Designing a nanobody against a carrier domain-containing protein

The target is a carrier domain-containing protein, possibly just one domain of it. The site is a largely helical surface that mixes hydrophobic and acidic side chains, and the binder is a 123-residue nanobody. All structures and outcomes here are computed predictions about the interface, and none is measured.

Target sequence: MALTPHAAGRHRVRERRSATMSTAEEISTLLVANFGTDPLAIAPEVSLRHLRLDSLALEELRLIIEDRMGVDLDDVQLSSRDTVGRLVDLVHRKAAA

Starting nanobody: QVQLVESGGGLVQAGGSLRLSCAASGSIFRILIMGWYRQAPGKERELVAAILAGGGTNYADSVKGRFTISRDNAKNTVYLQMNSLKPEDTAVYYCNFLVKLSPEPGRGIKSYWGKGTPVTVSS

Predicted starting complex, target first:
């Protein structure tokens, strides 16, 4: 019995969760892809300022996250002093609502 | 898929003016944010000016009153008019666009960068 890469429940086990990445994984991917952030520099305690995200980058990040993750962040003001962990928590709470 | 091309840089005397342009090509639904950054040798890249789709603008304190950002949506182009130039304005200038690639949510908001255009302001 041959299995194709796009079928079956065994494929889901290999992918951890077939439909989703964690909020932290999604945000890390967006930071790397859109801002060139070093993935080894991303940790929950690291501030967005340390990752060199200026005010325009923060506005872009808000819009990118809203689009990618289907959340509404209109009432969230991101600050360069926020940590990656706080950002992940904020987004996670909005995605759960 | 999307390319940004800057032009208009060069050598200019202090007190002079330059106008930078940056045009986007490729498959674009809408450009949400257009911005200009600069990086001088040995310094970090810094935001110079940004303009939102609705027309709101933001400027670094060091350029307020001297630089004006504007956009031409029909041409997918941002401009930076730089007046009263100072030697401190010497840098490579980069454009940055936040682009919506598709009307469908979830598939296409991405940030793109130009290659940079050097500006030298001589004293």
């Amino acid at each position: 019995m041959a299995l194709t890469p796009h079928a079956a429940g065994r494929h889901r086990v290999r992918e951890r969760r077939s439909a989703t990445m964690s909020t932290a994984e999604e945000i890390s991917t967006l930071l790397v892809a859109n801002f060139g952030t070093d993935p080894l520099a991303i940790a929950p305690e690291v501030s967005l300022r340390h990752l060199r995200l200026d005010s325009l980058a923060l506005e872009e990040l808000r819009l990118i996250i809203e689009d990618r993750m289907g959340v509404d962040l209109d009432d969230v003001q991101l600050s360069s002093r926020d940590t990656v962990g706080r950002l992940v928590d904020l987004v996670h709470r909005k995605a759960a609502a | 898929q999307v390319q940004l091309v800057e032009s208009g840089g060069g050598l200019v005397q202090a007190g002079g003016s330059l106008r930078l342009s940056c045009a986007a090509s490729g498959s674009i639904f809408r450009i949400l944010i257009m911005g200009w950054y600069r990086q001088a040798p040995g310094k970090e890249r810094e935001l110079v000016a940004a303009i939102l789709a609705g027309g709101g603008t933001n400027y670094a304190d060091s350029v307020k009153g001297r630089f004006t950002i504007s956009r031409d949506n029909a041409k997918n182009t941002v401009y930076l008019q730089m007046n009263s130039l100072k030697p401190e304005d010497t840098a490579v200038y980069y454009c940055n666009f936040l682009v919506k690639l598709s009307p469908e949510p979830g598939r296409g908001i991405k940030s793109y960068w130009g290659k940079g255009t050097p500006v030298t302001v001589s004293s």

Numbering runs sequentially along each chain, without an antibody scheme. The target presents N34, F35, S55, L56, A57, E59, E60, L63, I64 and D67 on helices, and R52 and D54 on loops. Every swap is in the nanobody. Each candidate is made from, and compared with, the best design so far, called the reference.

1. I33->N replaces a CDR1 side chain that rests against target L56. The swap is predicted to be tolerated, with no real gain, so the reference stays. N33 hydrogen-bonds to target E60, while binder S111 loses its bond to E60 and binder Y37 its packing with L56. The gains and losses seem to cancel.

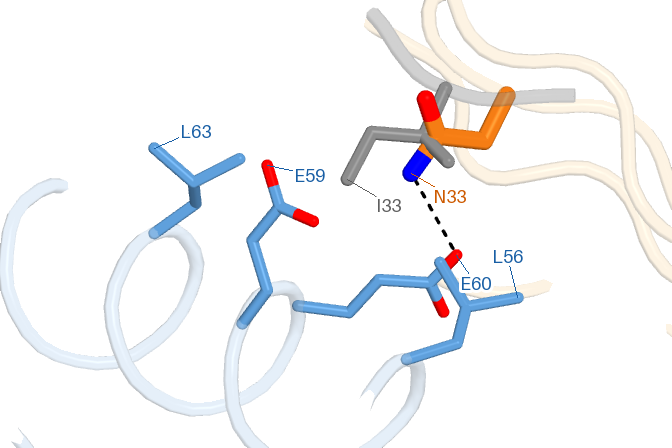
I33->N near target L56, E59, E60 and L63, with the old side chain gray, the new one orange and target residues blue. Throughout, dashed lines are the polar contacts of just the one model drawn; only those that persist from model to model count as bonds in the text.

2. P105->V and K110->G change CDR3 residues that graze target D67 and N34, respectively. Together they are predicted to be damaging, and the binder cannot be placed reliably. Losing a proline and gaining a glycine may loosen the loop.

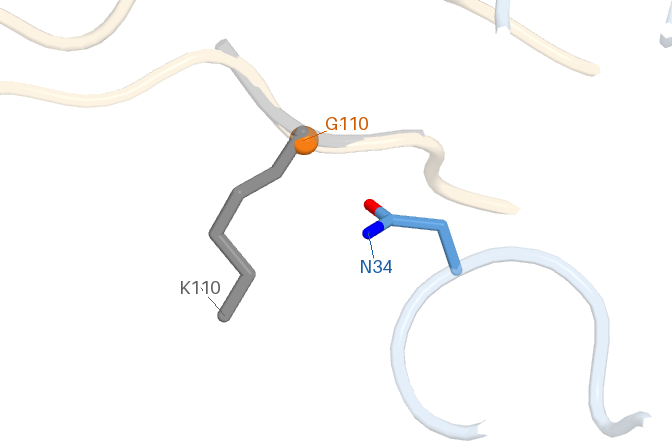
K110->G beside target N34, overlaid on the reference pose.

3. R107->Q and G108->R alter neighboring CDR3 residues, both at the fringe of target D67. The prediction is damaging, with no dependable binding geometry. Shifting the arginine along the loop preserves its charge but removes a glycine, whose backbone freedom may matter.

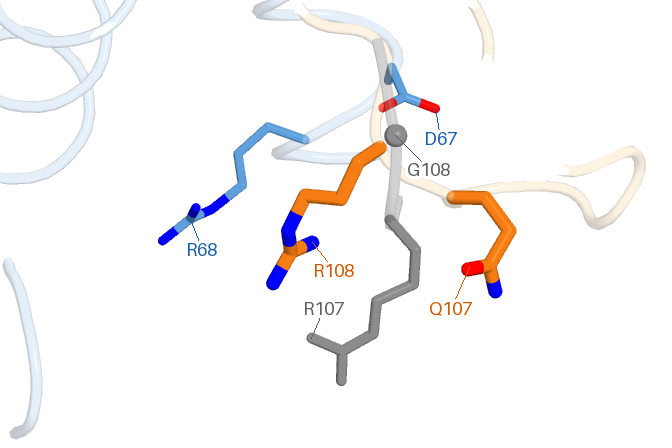
R107->Q and G108->R near target D67 and R68.

4. L98->R changes a CDR3 leucine lying against target E60, L63 and I64, and comes with G108->R near D67. This pair is predicted to be damaging and leaves the docking uncertain. Arginine could pair with the acids, but its charge probably suits L63 and I64 poorly. Either swap could be responsible.

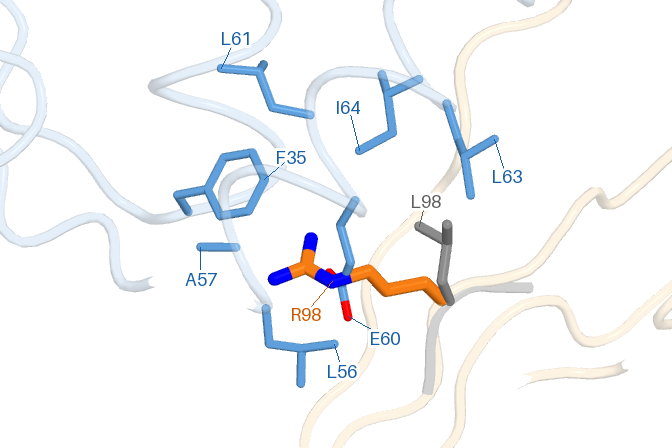
L98->R overlaid on the reference pose, near target E60, L63 and I64.

5. G35->I sits in CDR1, just within reach of target L56, while G106->Y changes a CDR3 residue whose backbone hydrogen-bonds to target D67. The combination is predicted to be severely damaging. No clear pose emerges, perhaps because one or both glycine positions lack room for a bulky side chain.

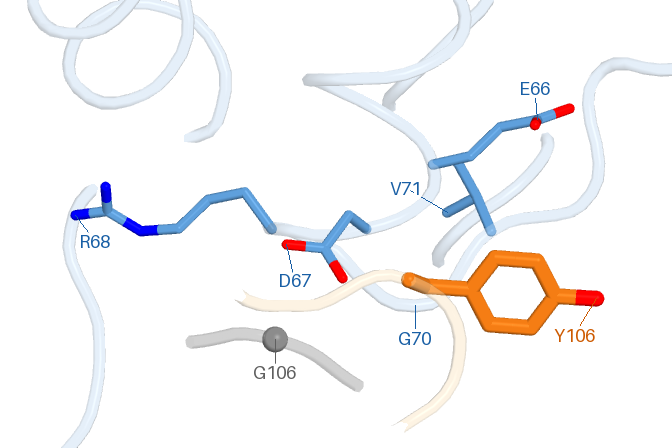
G106->Y overlaid on the reference pose, near target E66, D67 and R68.

6. K110->Y alone replaces the lysine that brushes target N34. It is predicted to be damaging, and the binder's placement becomes unreliable. So slight a contact does not explain this, though losing a positive charge near an acidic surface may contribute.

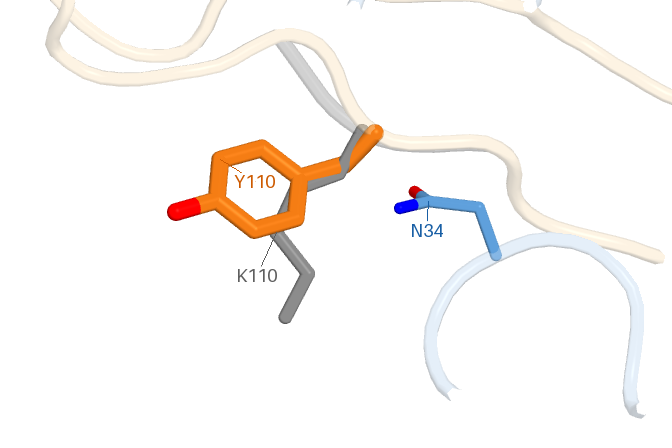
K110->Y beside target N34, overlaid on the reference pose.

7. N58->S shortens a CDR2 residue that skims target S55, and L98->H replaces the leucine against target E60, L63 and I64. The predicted effect is strongly damaging, without a trustworthy pose. As with arginine, a more polar residue at 98 may fit the hydrophobic patch badly, but neither swap there is tested alone.

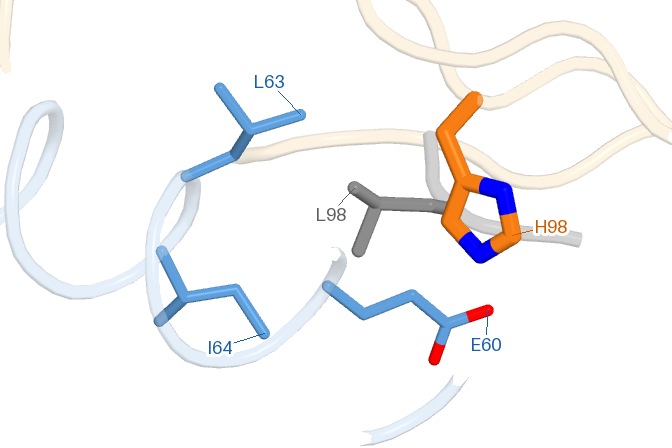
L98->H near target E60, L63 and I64.

8. I109->Q changes a CDR3 residue that leans on target I64 and D67 and hydrogen-bonds to D67 through its backbone. This single swap is predicted to be highly damaging, and the complex is no longer well defined. Glutamine has the same backbone groups, so the likely loss is the branched, hydrophobic side chain against I64.

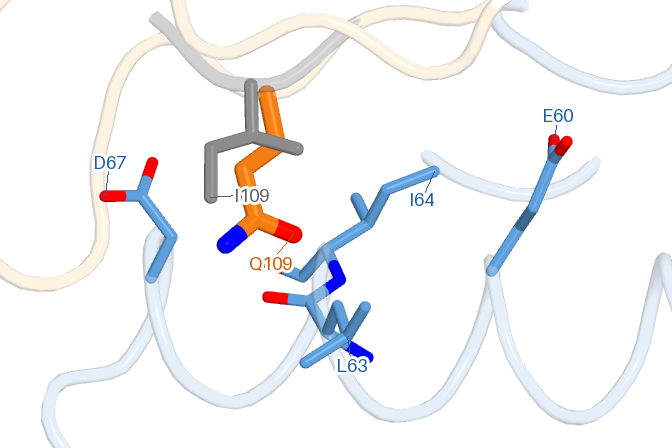
I109->Q overlaid on the reference pose, near target L63, I64 and D67.

9. G35->F adds a ring close to target L56. S111->F adds another in CDR3, where serine hydrogen-bonds to target E60 and, through a backbone bond, to N34. The pair is predicted to be very damaging, with no settled docking. Crowding at either position is plausible.

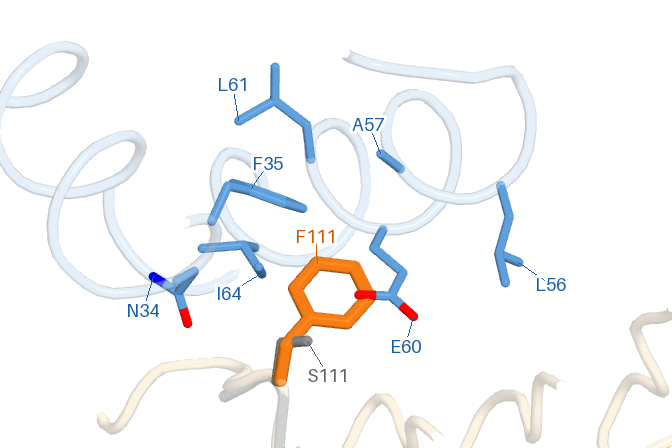
S111->F overlaid on the reference pose, near target N34, F35, E60 and I64.

10. G35->S and G108->P replace glycines in marginal contact with target L56 and D67, respectively. The result is predicted to be damaging, and the pose is again uncertain. Proline restricts the backbone and removes its amide hydrogen, which could upset CDR3, though serine may share the blame.

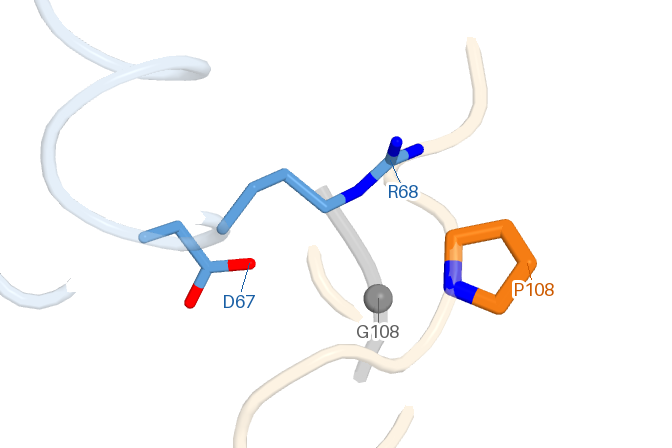
G108->P near target D67 and R68.

11. I109->N replaces the isoleucine on target I64 and D67, and S111->R the serine bonded to target N34 and E60. Prediction marks this candidate as damaging and gives no reliable placement. A polar amide at 109 echoes the glutamine result, while arginine's own effect cannot be separated.

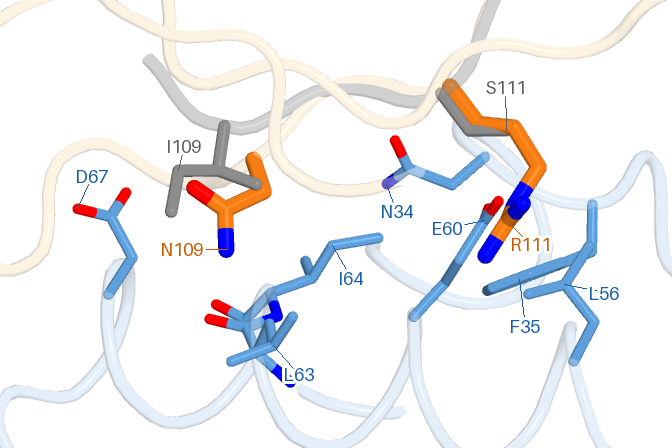
I109->N and S111->R overlaid on the reference pose, near target N34, E60, I64 and D67.

12. G106->P and G108->I change both CDR3 glycines beside target D67, of which G106 makes backbone hydrogen bonds to it. They are predicted to be severely damaging, leaving the binding mode unresolved. Both restrict the backbone, so the loop may no longer turn as it needs to around D67.

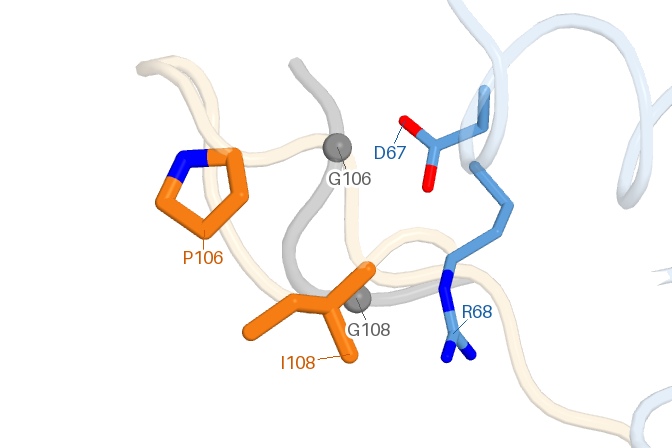
G106->P and G108->I overlaid on the reference pose, near target D67 and R68.

13. A53->G changes a CDR2 residue with no consistent target contact, and I109->V trims the side chain on target I64 and D67. The pair is predicted to be strongly advantageous and becomes the reference. V109 keeps the packing and the backbone bond to D67, while G53 still has no regular partner. Valine preserves the branched, hydrophobic character that the amides lack, but the contacts do not explain the gain, and neither swap can claim it alone.

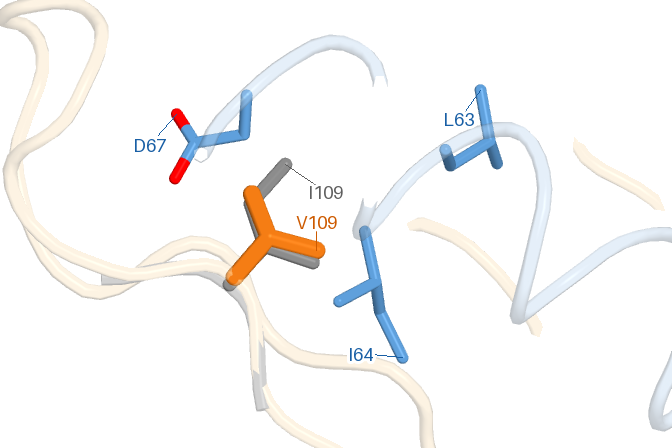
I109->V against target L63, I64 and D67.

14. A50->M lengthens a CDR2 side chain that sits on target L56, and R107->Y replaces the arginine at the edge of target D67. Here the prediction is heavily damaging, with no credible pose. Methionine may overfill the space around L56, or the lost positive charge may matter.

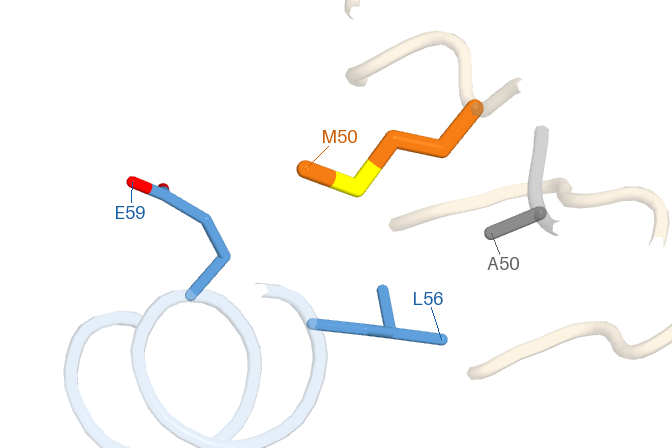
A50->M near target L56 and E59.

15. S111->I replaces the serine that hydrogen-bonds to target N34 and E60. This swap is predicted to be advantageous and joins A53->G and I109->V in the reference. I111 nestles against target N34, F35, E60 and I64. Elsewhere, binder L52 meets target E59 and binder N58 hydrogen-bonds to target S55. Covering the hydrophobic F35 and I64 appears to be worth more than the serine's polar contacts.

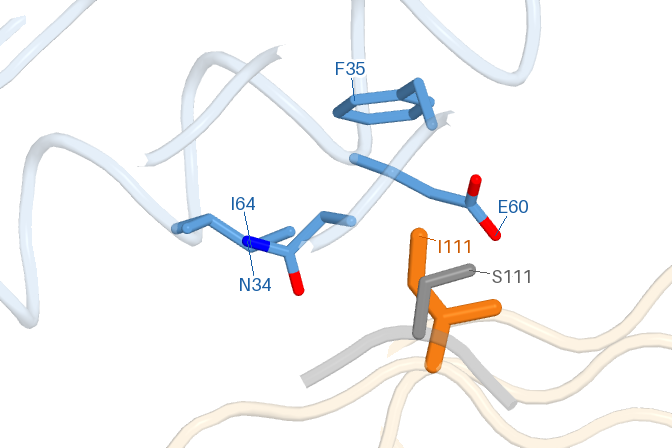
S111->I among target N34, F35, E60 and I64.

16. I111->Y puts an aromatic ring in place of the isoleucine touching target N34, F35, E60 and I64. It is predicted to be very damaging. Y111 contacts and hydrogen-bonds to E60 but leaves the other partners. The pose shifts, separating binder Y37 from target D54 and binder I33 from target E59. The pocket seems too tight for a ring, which also fits the earlier pair containing phenylalanine here.

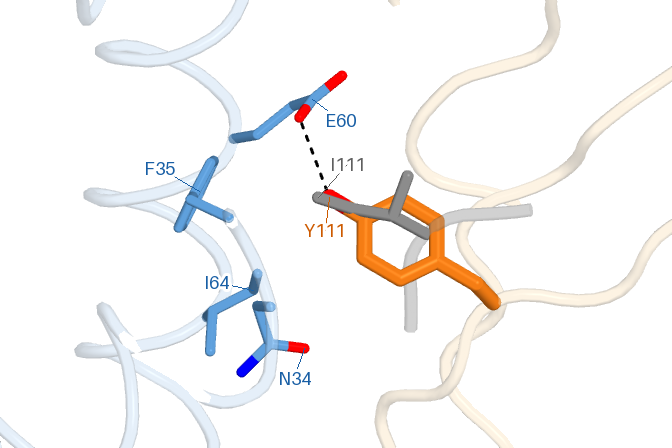
I111->Y near target N34, F35, E60 and I64.

17. G108->K changes a glycine whose backbone, in the current reference, hydrogen-bonds to target D67. The swap is predicted to be damaging. That bond survives and binder R107 gains contact with target R68, so the contacts give no clear cause. Every candidate that replaces G108 fares worse, suggesting that the loop needs glycine's flexibility.

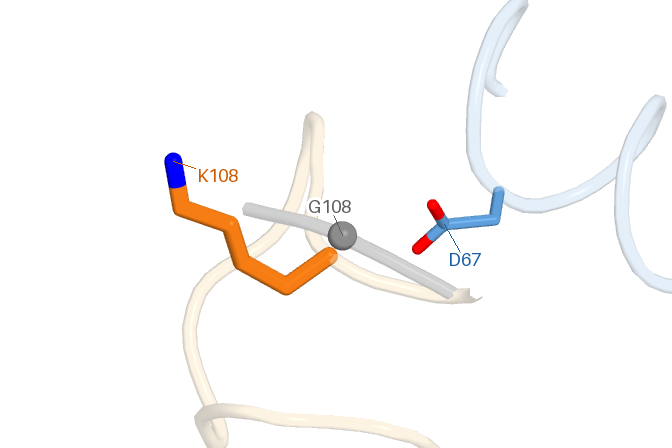
G108->K beside target D67, with the reference binder overlaid on the new pose.

18. N96->R lengthens a residue at the base of CDR3 that only lightly contacts target L56 and E60. The predicted outcome is severely damaging. R96 forms a salt bridge with E60, but binder L32 loses target L63, and binder I33 and L52 lose target E59. The long side chain probably wedges the surfaces apart, costing more than the charge pair returns.

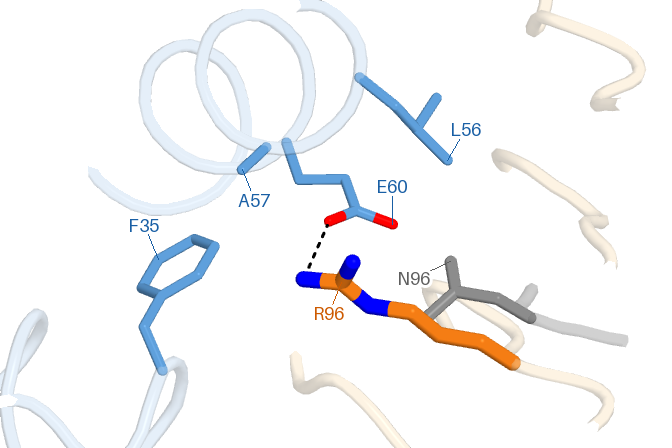
N96->R near target F35, L56, A57 and E60.

The best design overall is candidate 15, carrying A53->G, I109->V and S111->I. It is predicted to be far better than the start, with a confidently modelled interface.

Final nanobody: QVQLVESGGGLVQAGGSLRLSCAASGSIFRILIMGWYRQAPGKERELVAAILGGGGTNYADSVKGRFTISRDNAKNTVYLQMNSLKPEDTAVYYCNFLVKLSPEPGRGVKIYWGKGTPVTVSS

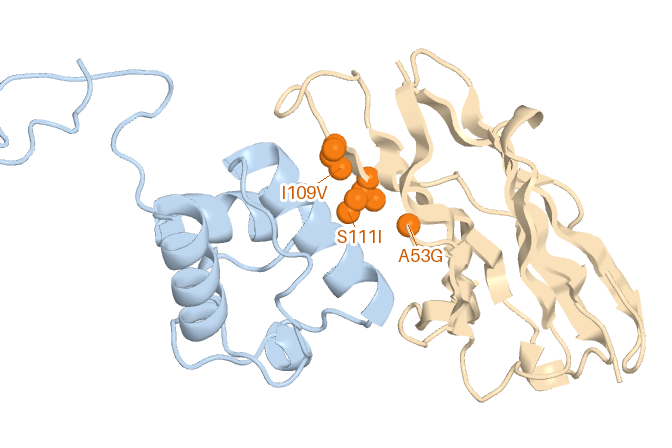
The final complex, with the target pale blue, the binder pale orange and side chains that differ from the start as orange spheres.

For this target, the predictions favor compact hydrophobic side chains in the middle of the interface. Binder L98, V109 and I111 together cover target F35, L63 and I64. Binder I33, Y37, L47 and A50 surround target L56, although position 33 also tolerates asparagine.

Polar contacts line the edges, where binder Y37 bonds to target D54, binder E44 pairs with target R52, and binder N58 bonds to target S55. Target D67 is held by binder K100 and the backbone of G106, G108 and V109, and the predictions favor keeping both glycines.

They disfavor a polar amide at binder 109, an aromatic ring at 111, arginine at 96 and tyrosine in place of K110. With less certainty, since these swaps come only in pairs, they also disfavor polar residues at 98 and added bulk at 35 or 50. Acidic as the site is, a new bond to target E60 does not compensate in these models for disturbing the packing around it.